# Mutating an antibody Fv against a Campylobacter metal-transporting ATPase

The target is the cadmium, zinc and cobalt-transporting ATPase of Campylobacter, possibly a single domain of it: MCKKFTLKNLECANCASKMEEQISKINGVQSVSINFITTKMKLNYDENMEDEILNRCQSIISKIEPNTIMEIL

The starting binder is an antibody Fv with a heavy and a light chain: VH: QVQLQETGGGLVQPGGSMKISCVTSGFIDNIDWMSWVRQSPGKGLEWVAEIQSKPRSYTTYYAPSVKGRFTVSRDDSQNMVYLQMNNLRAEDTGIYYCAQVHVVLRSMRYWGQGTTVTVSS VL: DIVLTQTPLTLPVSPGQRATISCRASQSVQKGSTTFLNWYQQKPGQPPKLLVHANFKRFSGVPARFSGSGSGTDFTLTIHPVEPEDFATYYCQQTVKNPYTFGGGTKLEIK

Residues are numbered sequentially along each chain. The site centers on a target helix carrying acidic E50 and D51, hydrophobic L54, and polar N55, Q58, S59 and S62. Beside it lies a strand bearing I69, M70 and I72. The heavy-chain loops cover the helix and strand, while the light chain reaches target E47, E71, I72 and L73.

All structures and binding effects here are computed, and none is measured. Each mutant is compared with the parent sequence, the best design up to that point.

## Heavy-chain P55->R and H102->F

This mutant is a far poorer predicted binder. In the parent sequence, heavy-chain P55 rests against target S62, while H102 hydrogen-bonds to the backbone of target D51 and touches D51 and L54. Phenylalanine cannot make that bond, and arginine replaces a compact, rigid residue with a long, charged one. The mutant has no reliable pose, and either change could be responsible.

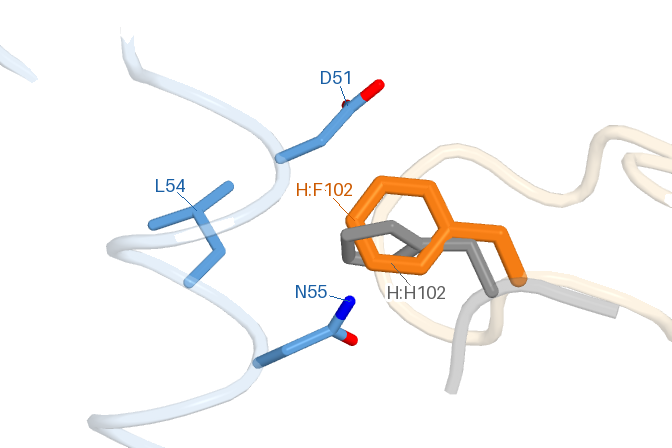
Heavy-chain H102->F near target D51, L54 and N55, with the old side chain gray, the new one orange and target residues blue. The close-ups each come from a single predicted structure, whose polar contacts are dashed; the description keeps to bonds found in a majority of the models.

## Heavy-chain R109->Q and light-chain S33->R

Together these mutations are predicted to weaken binding greatly. Heavy-chain R109 forms a salt bridge with target D51, which neutral glutamine cannot reproduce. Light-chain S33 hydrogen-bonds to the backbone of target L73, where arginine may be too bulky. With no dependable structure for the mutant, both explanations remain inferences.

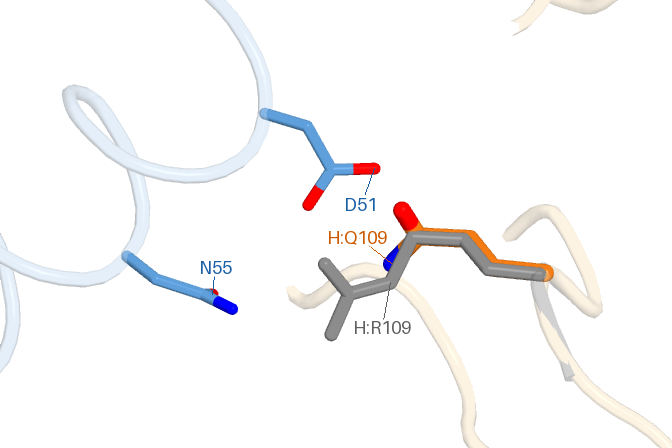
Heavy-chain R109->Q, overlaid on the parent's pose, near target D51 and N55.

## Heavy-chain L105->E and light-chain K57->R

Predicted binding falls sharply. Heavy-chain L105 lies against target E50 and L54, so glutamate would put a negative charge beside both an acid and a hydrophobic side chain. The light-chain mutation keeps the charge that pairs with target E47. Chemistry makes the glutamate the likelier culprit, but the pose is uncertain and the effects cannot be separated.

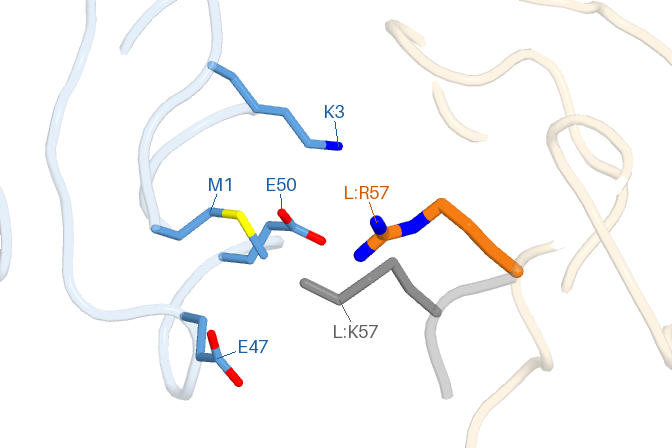
Light-chain K57->R near target M1, K3, E47 and E50.

## Heavy-chain H102->L and R109->Q

This pair also gives a much poorer predicted binder. Both original residues hold target D51, the histidine through its backbone and the arginine through its carboxylate. Leucine cannot hydrogen-bond with its side chain and glutamine has no charge, which may explain why no convincing complex emerges.

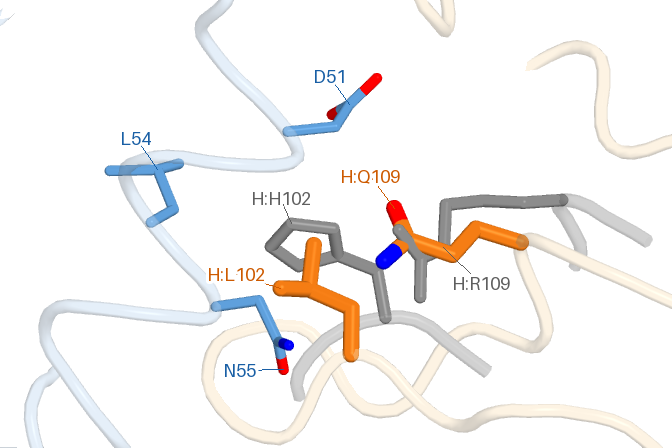
Heavy-chain H102->L and R109->Q near target D51, L54 and N55.

## Heavy-chain V104->M and R106->K

The mutant is predicted to weaken binding severely. Heavy-chain V104 nestles against target M70 and I72, whereas R106 has no consistent target contact. Long, flexible methionine may fit worse than branched valine, or the arginine may support the loop's shape. No trustworthy pose is available to decide, and the parent sequence is still the starting design.

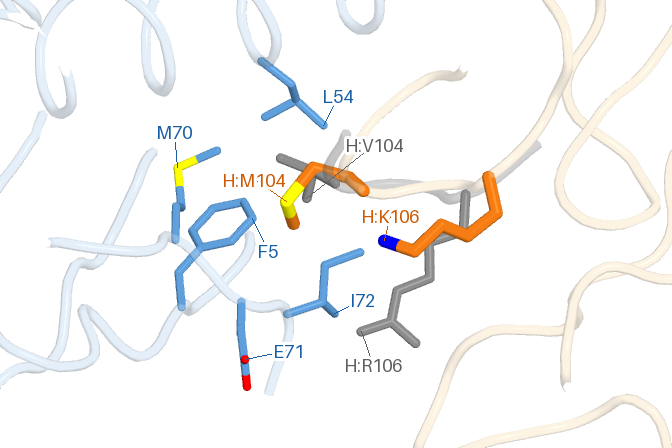
Heavy-chain V104->M and R106->K near target F5, L54, M70, E71 and I72.

## Heavy-chain R56->Y

This mutation is predicted to strengthen binding. Both residues lie against target I69, so the contacts alone do not explain the gain. A flat aromatic ring plausibly covers a hydrophobic side chain better than a flexible, charged arginine does. Y56 enters the parent sequence.

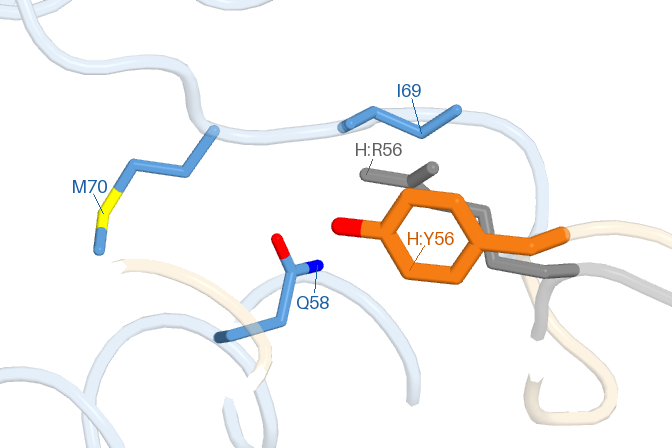
Heavy-chain R56->Y near target Q58, I69 and M70.

## Heavy-chain R109->N

The asparagine mutant is a poorer predicted binder. The salt bridge and packing with target D51 give way to a hydrogen bond, and heavy-chain H102 loses touch with target L54. Light-chain K57 gains a salt bridge to target E50 and heavy-chain D29 settles against target S59, but these apparently do not compensate. This single mutation suggests that the charge or reach of arginine matters, and R109 stays.

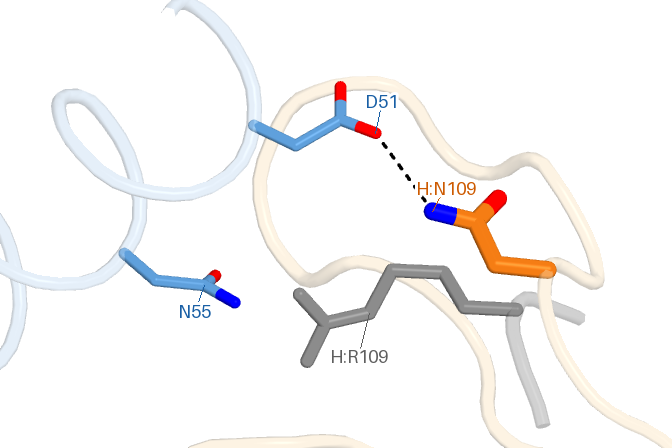
Heavy-chain R109->N near target D51 and N55.

## Heavy-chain D32->N

Here predicted binding strengthens greatly. Both side chains hydrogen-bond to target N55. Elsewhere, light-chain F59 comes against target D51, while heavy-chain R109 keeps its salt bridge to D51 but loses its packing there. Asparagine has nearly the shape of aspartate, so the likely benefit is the removal of a negative charge facing an acidic helix. N32 is carried forward.

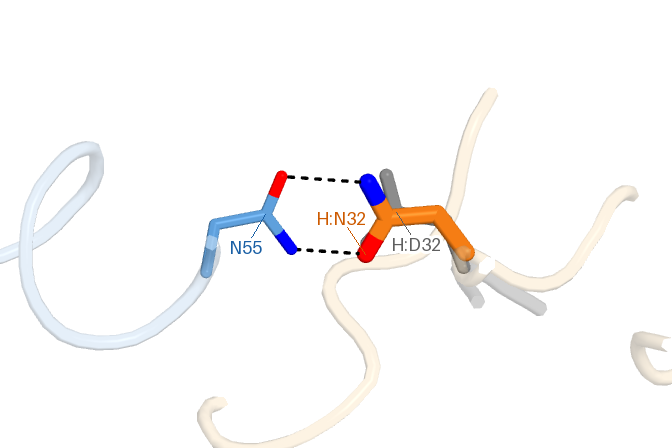
Heavy-chain D32->N beside target N55.

## Heavy-chain N32->S and H102->S

The double serine mutant is a far poorer predicted binder. Heavy-chain S32 only grazes target N55, losing the hydrogen bond. S102 hydrogen-bonds to target D51 but lacks the histidine's packing against D51, L54 and N55. The bond from heavy-chain D29 to target S59 also disappears, as does the contact of light-chain F59 with D51. Serine may be too short at one or both positions.

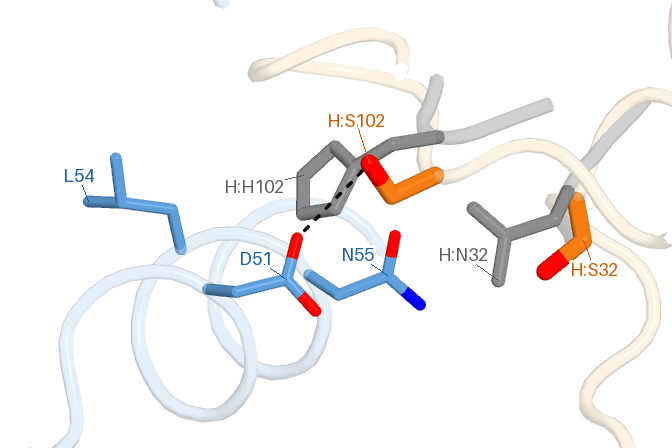
Heavy-chain H102->S and N32->S near target D51, L54 and N55.

## Heavy-chain L105->N and light-chain F59->V

These mutations are predicted to weaken binding markedly, and the complex cannot be placed with confidence. In the parent sequence, heavy-chain L105 contacts target L54 and light-chain F59 contacts target D51. One mutation makes a hydrophobic residue polar and the other shrinks a ring, so lost packing at either could be the cause.

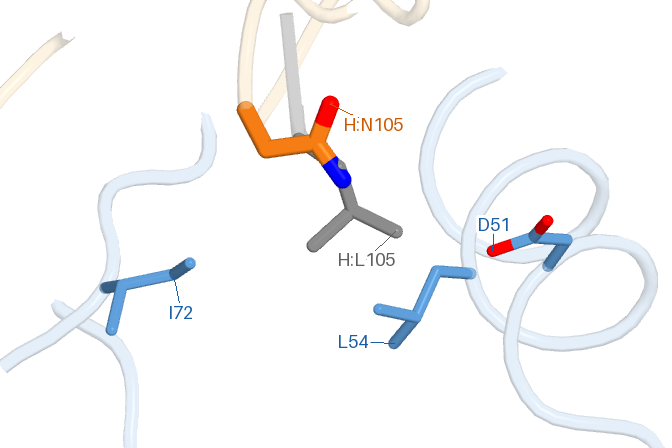
Heavy-chain L105->N near target D51, L54 and I72.

## Heavy-chain R109->H

Histidine makes a much poorer predicted binder. It touches and hydrogen-bonds to target D51, but the salt bridge is gone. Histidine is shorter than arginine and mostly neutral at physiological pH, so, as with asparagine, a hydrogen bond seems an inadequate substitute for the charge pair.

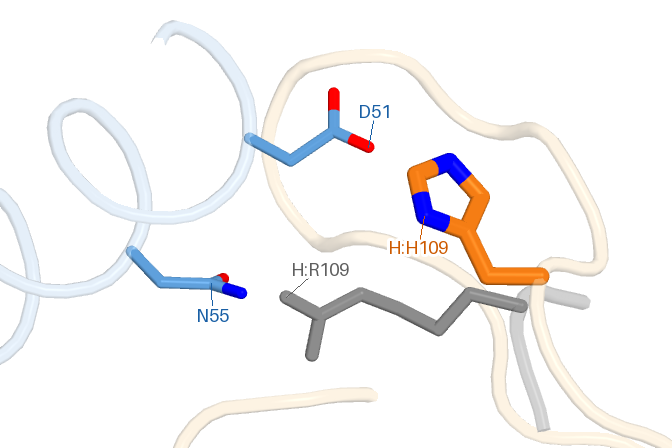
Heavy-chain R109->H near target D51 and N55.

## Heavy-chain R109->Y

Tyrosine, too, is predicted to weaken binding greatly, and it yields no credible pose. It is long but offers target D51 no positive charge, which suggests that size alone cannot replace arginine.

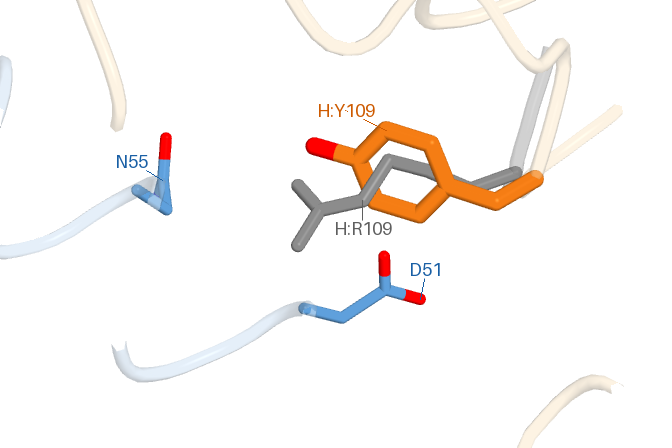
Heavy-chain R109->Y near target D51 and N55.

## Heavy-chain N32->D and light-chain S33->A

This mutant is a far poorer predicted binder. Heavy-chain D32 still hydrogen-bonds to target N55, and light-chain A33 bonds to target L73 backbone to backbone. Heavy-chain R109 regains its packing on target D51 and light-chain F59 loses its own, reversing the shifts seen with D32->N. That earlier single mutation points to the restored negative charge, although alanine may contribute.

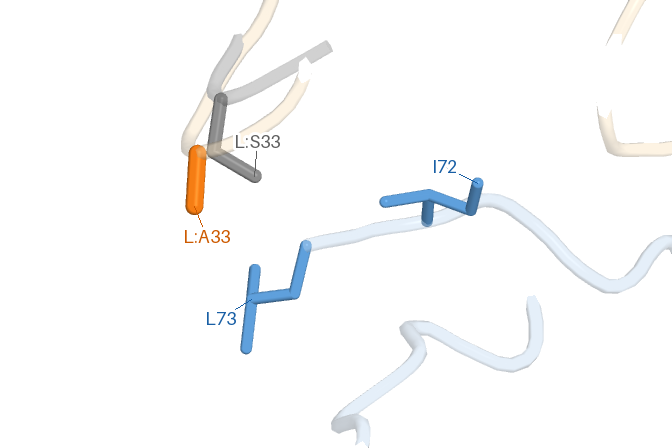
Light-chain S33->A near target I72 and L73.

## Heavy-chain Y56->V

Valine is predicted to weaken binding. It still touches target I69, so being hydrophobic and in contact is apparently not enough. The broader tyrosine ring probably covers more surface, and it stays in the parent sequence.

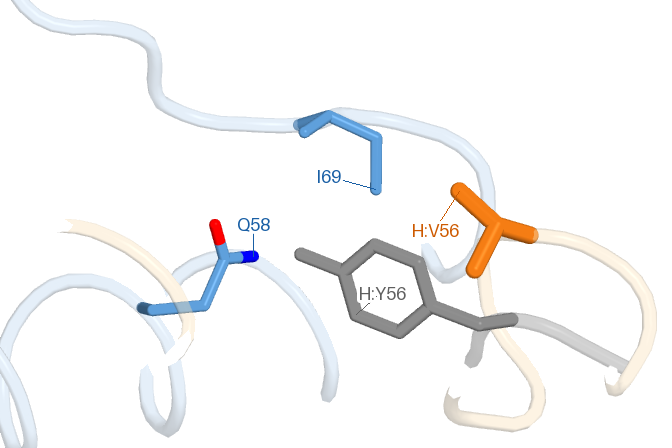
Heavy-chain Y56->V near target Q58 and I69.

## Heavy-chain V104->I

The isoleucine mutant is a better predicted binder. It keeps the contacts with target M70 and I72 and now reaches target L54 as well. The extra carbon seems to fill hydrophobic space between helix and strand while preserving valine's branching, which methionine lacks. I104 joins the parent sequence.

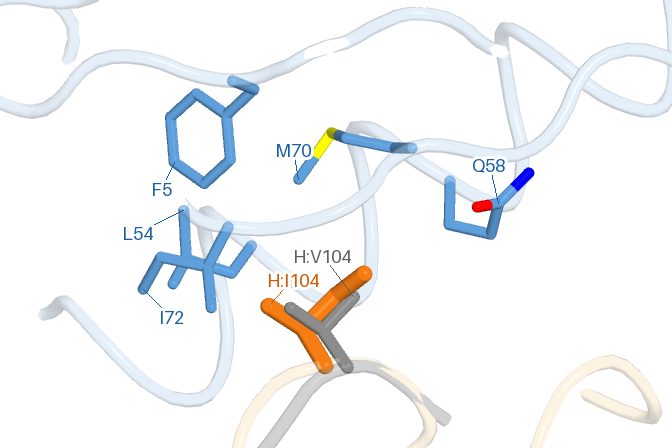
Heavy-chain V104->I near target F5, L54, Q58, M70 and I72.

## Heavy-chain V103->P and light-chain F59->H

This pair is predicted to strengthen binding. Heavy-chain V103 lies against target Q58, whereas proline only brushes N55 and Q58. Light-chain F59, by now only marginally in contact with target D51, becomes a histidine that sits against it. Heavy-chain L105 and R109 gain packing with target D51 and N55, respectively, and light-chain H53 gains a hydrogen bond to target E50.

Proline may stabilize the loop's shape, and a polar ring may suit the acidic surface. Neither is tested alone, and both are carried forward.

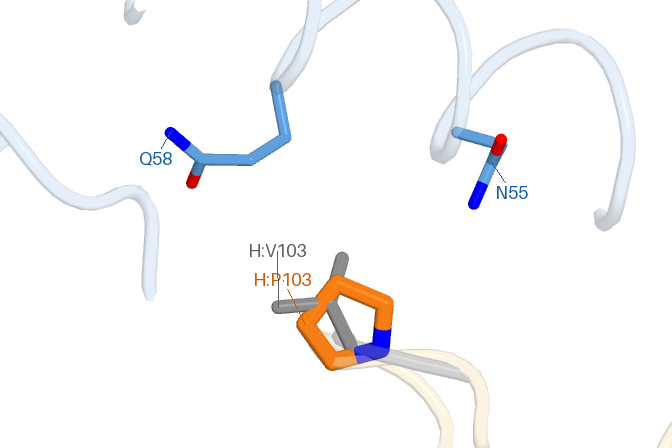
Heavy-chain V103->P near target N55 and Q58.

## Heavy-chain Y56->W

Predicted binding is essentially unchanged. In the current parent sequence, heavy-chain Y56 contacts target I69 and also hydrogen-bonds to target Q58. Tryptophan rests against both without that bond, so added surface may offset its loss. Tyrosine is retained.

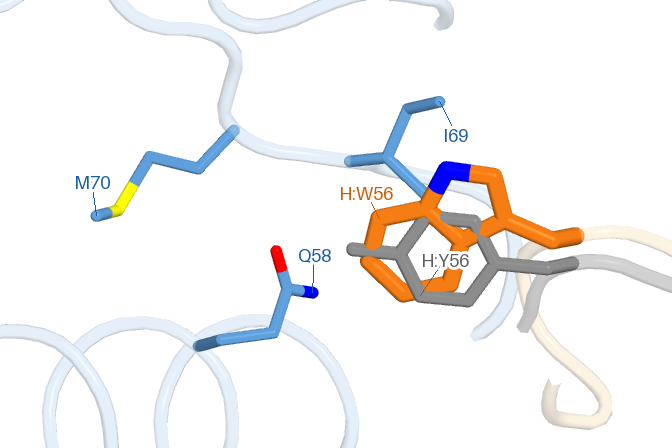
Heavy-chain Y56->W near target Q58, I69 and M70.

## The final design

The best design combines heavy-chain D32->N, R56->Y, V103->P and V104->I with light-chain F59->H. It is a far better predicted binder than the starting Fv, and its interface is modelled with confidence.

Its sequence is: VH: QVQLQETGGGLVQPGGSMKISCVTSGFIDNINWMSWVRQSPGKGLEWVAEIQSKPYSYTTYYAPSVKGRFTVSRDDSQNMVYLQMNNLRAEDTGIYYCAQVHPILRSMRYWGQGTTVTVSS VL: DIVLTQTPLTLPVSPGQRATISCRASQSVQKGSTTFLNWYQQKPGQPPKLLVHANFKRHSGVPARFSGSGSGTDFTLTIHPVEPEDFATYYCQQTVKNPYTFGGGTKLEIK

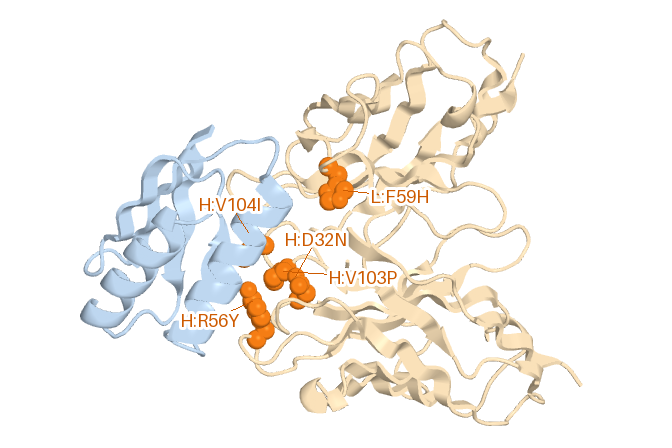
The whole final complex, with the target pale blue, the binder pale orange and side chains that differ from the start shown as orange spheres.

## What this target wants from a binder

The predictions favor a binder built around target D51 and N55. Heavy-chain position 109 needs arginine's salt bridge to D51, and position 32 does best with a neutral asparagine bonded to N55. Heavy-chain H102 bonds to the D51 backbone and packs along the helix, though its replacements are tested only in pairs.

On the hydrophobic surface, the predictions favor isoleucine at heavy-chain 104, spanning target L54, M70 and I72, and an aromatic ring at heavy-chain 56 over target I69. Heavy-chain L105 against L54 also looks worth keeping, and heavy-chain P103 and light-chain H59 are favored as a pair. Around the edge, hydrogen bonds link heavy-chain D29 to target S59, light-chain S33 to L73, light-chain H53 to E50, and light-chain S60 to N48 and E52.

In the heavy chain, the predictions argue against a negative charge at 32, neutral substitutes at 109 and a small side chain at 56. On the weaker evidence of paired mutations, they also discourage replacing H102, putting polar or acidic residues at 105, and using methionine at 104.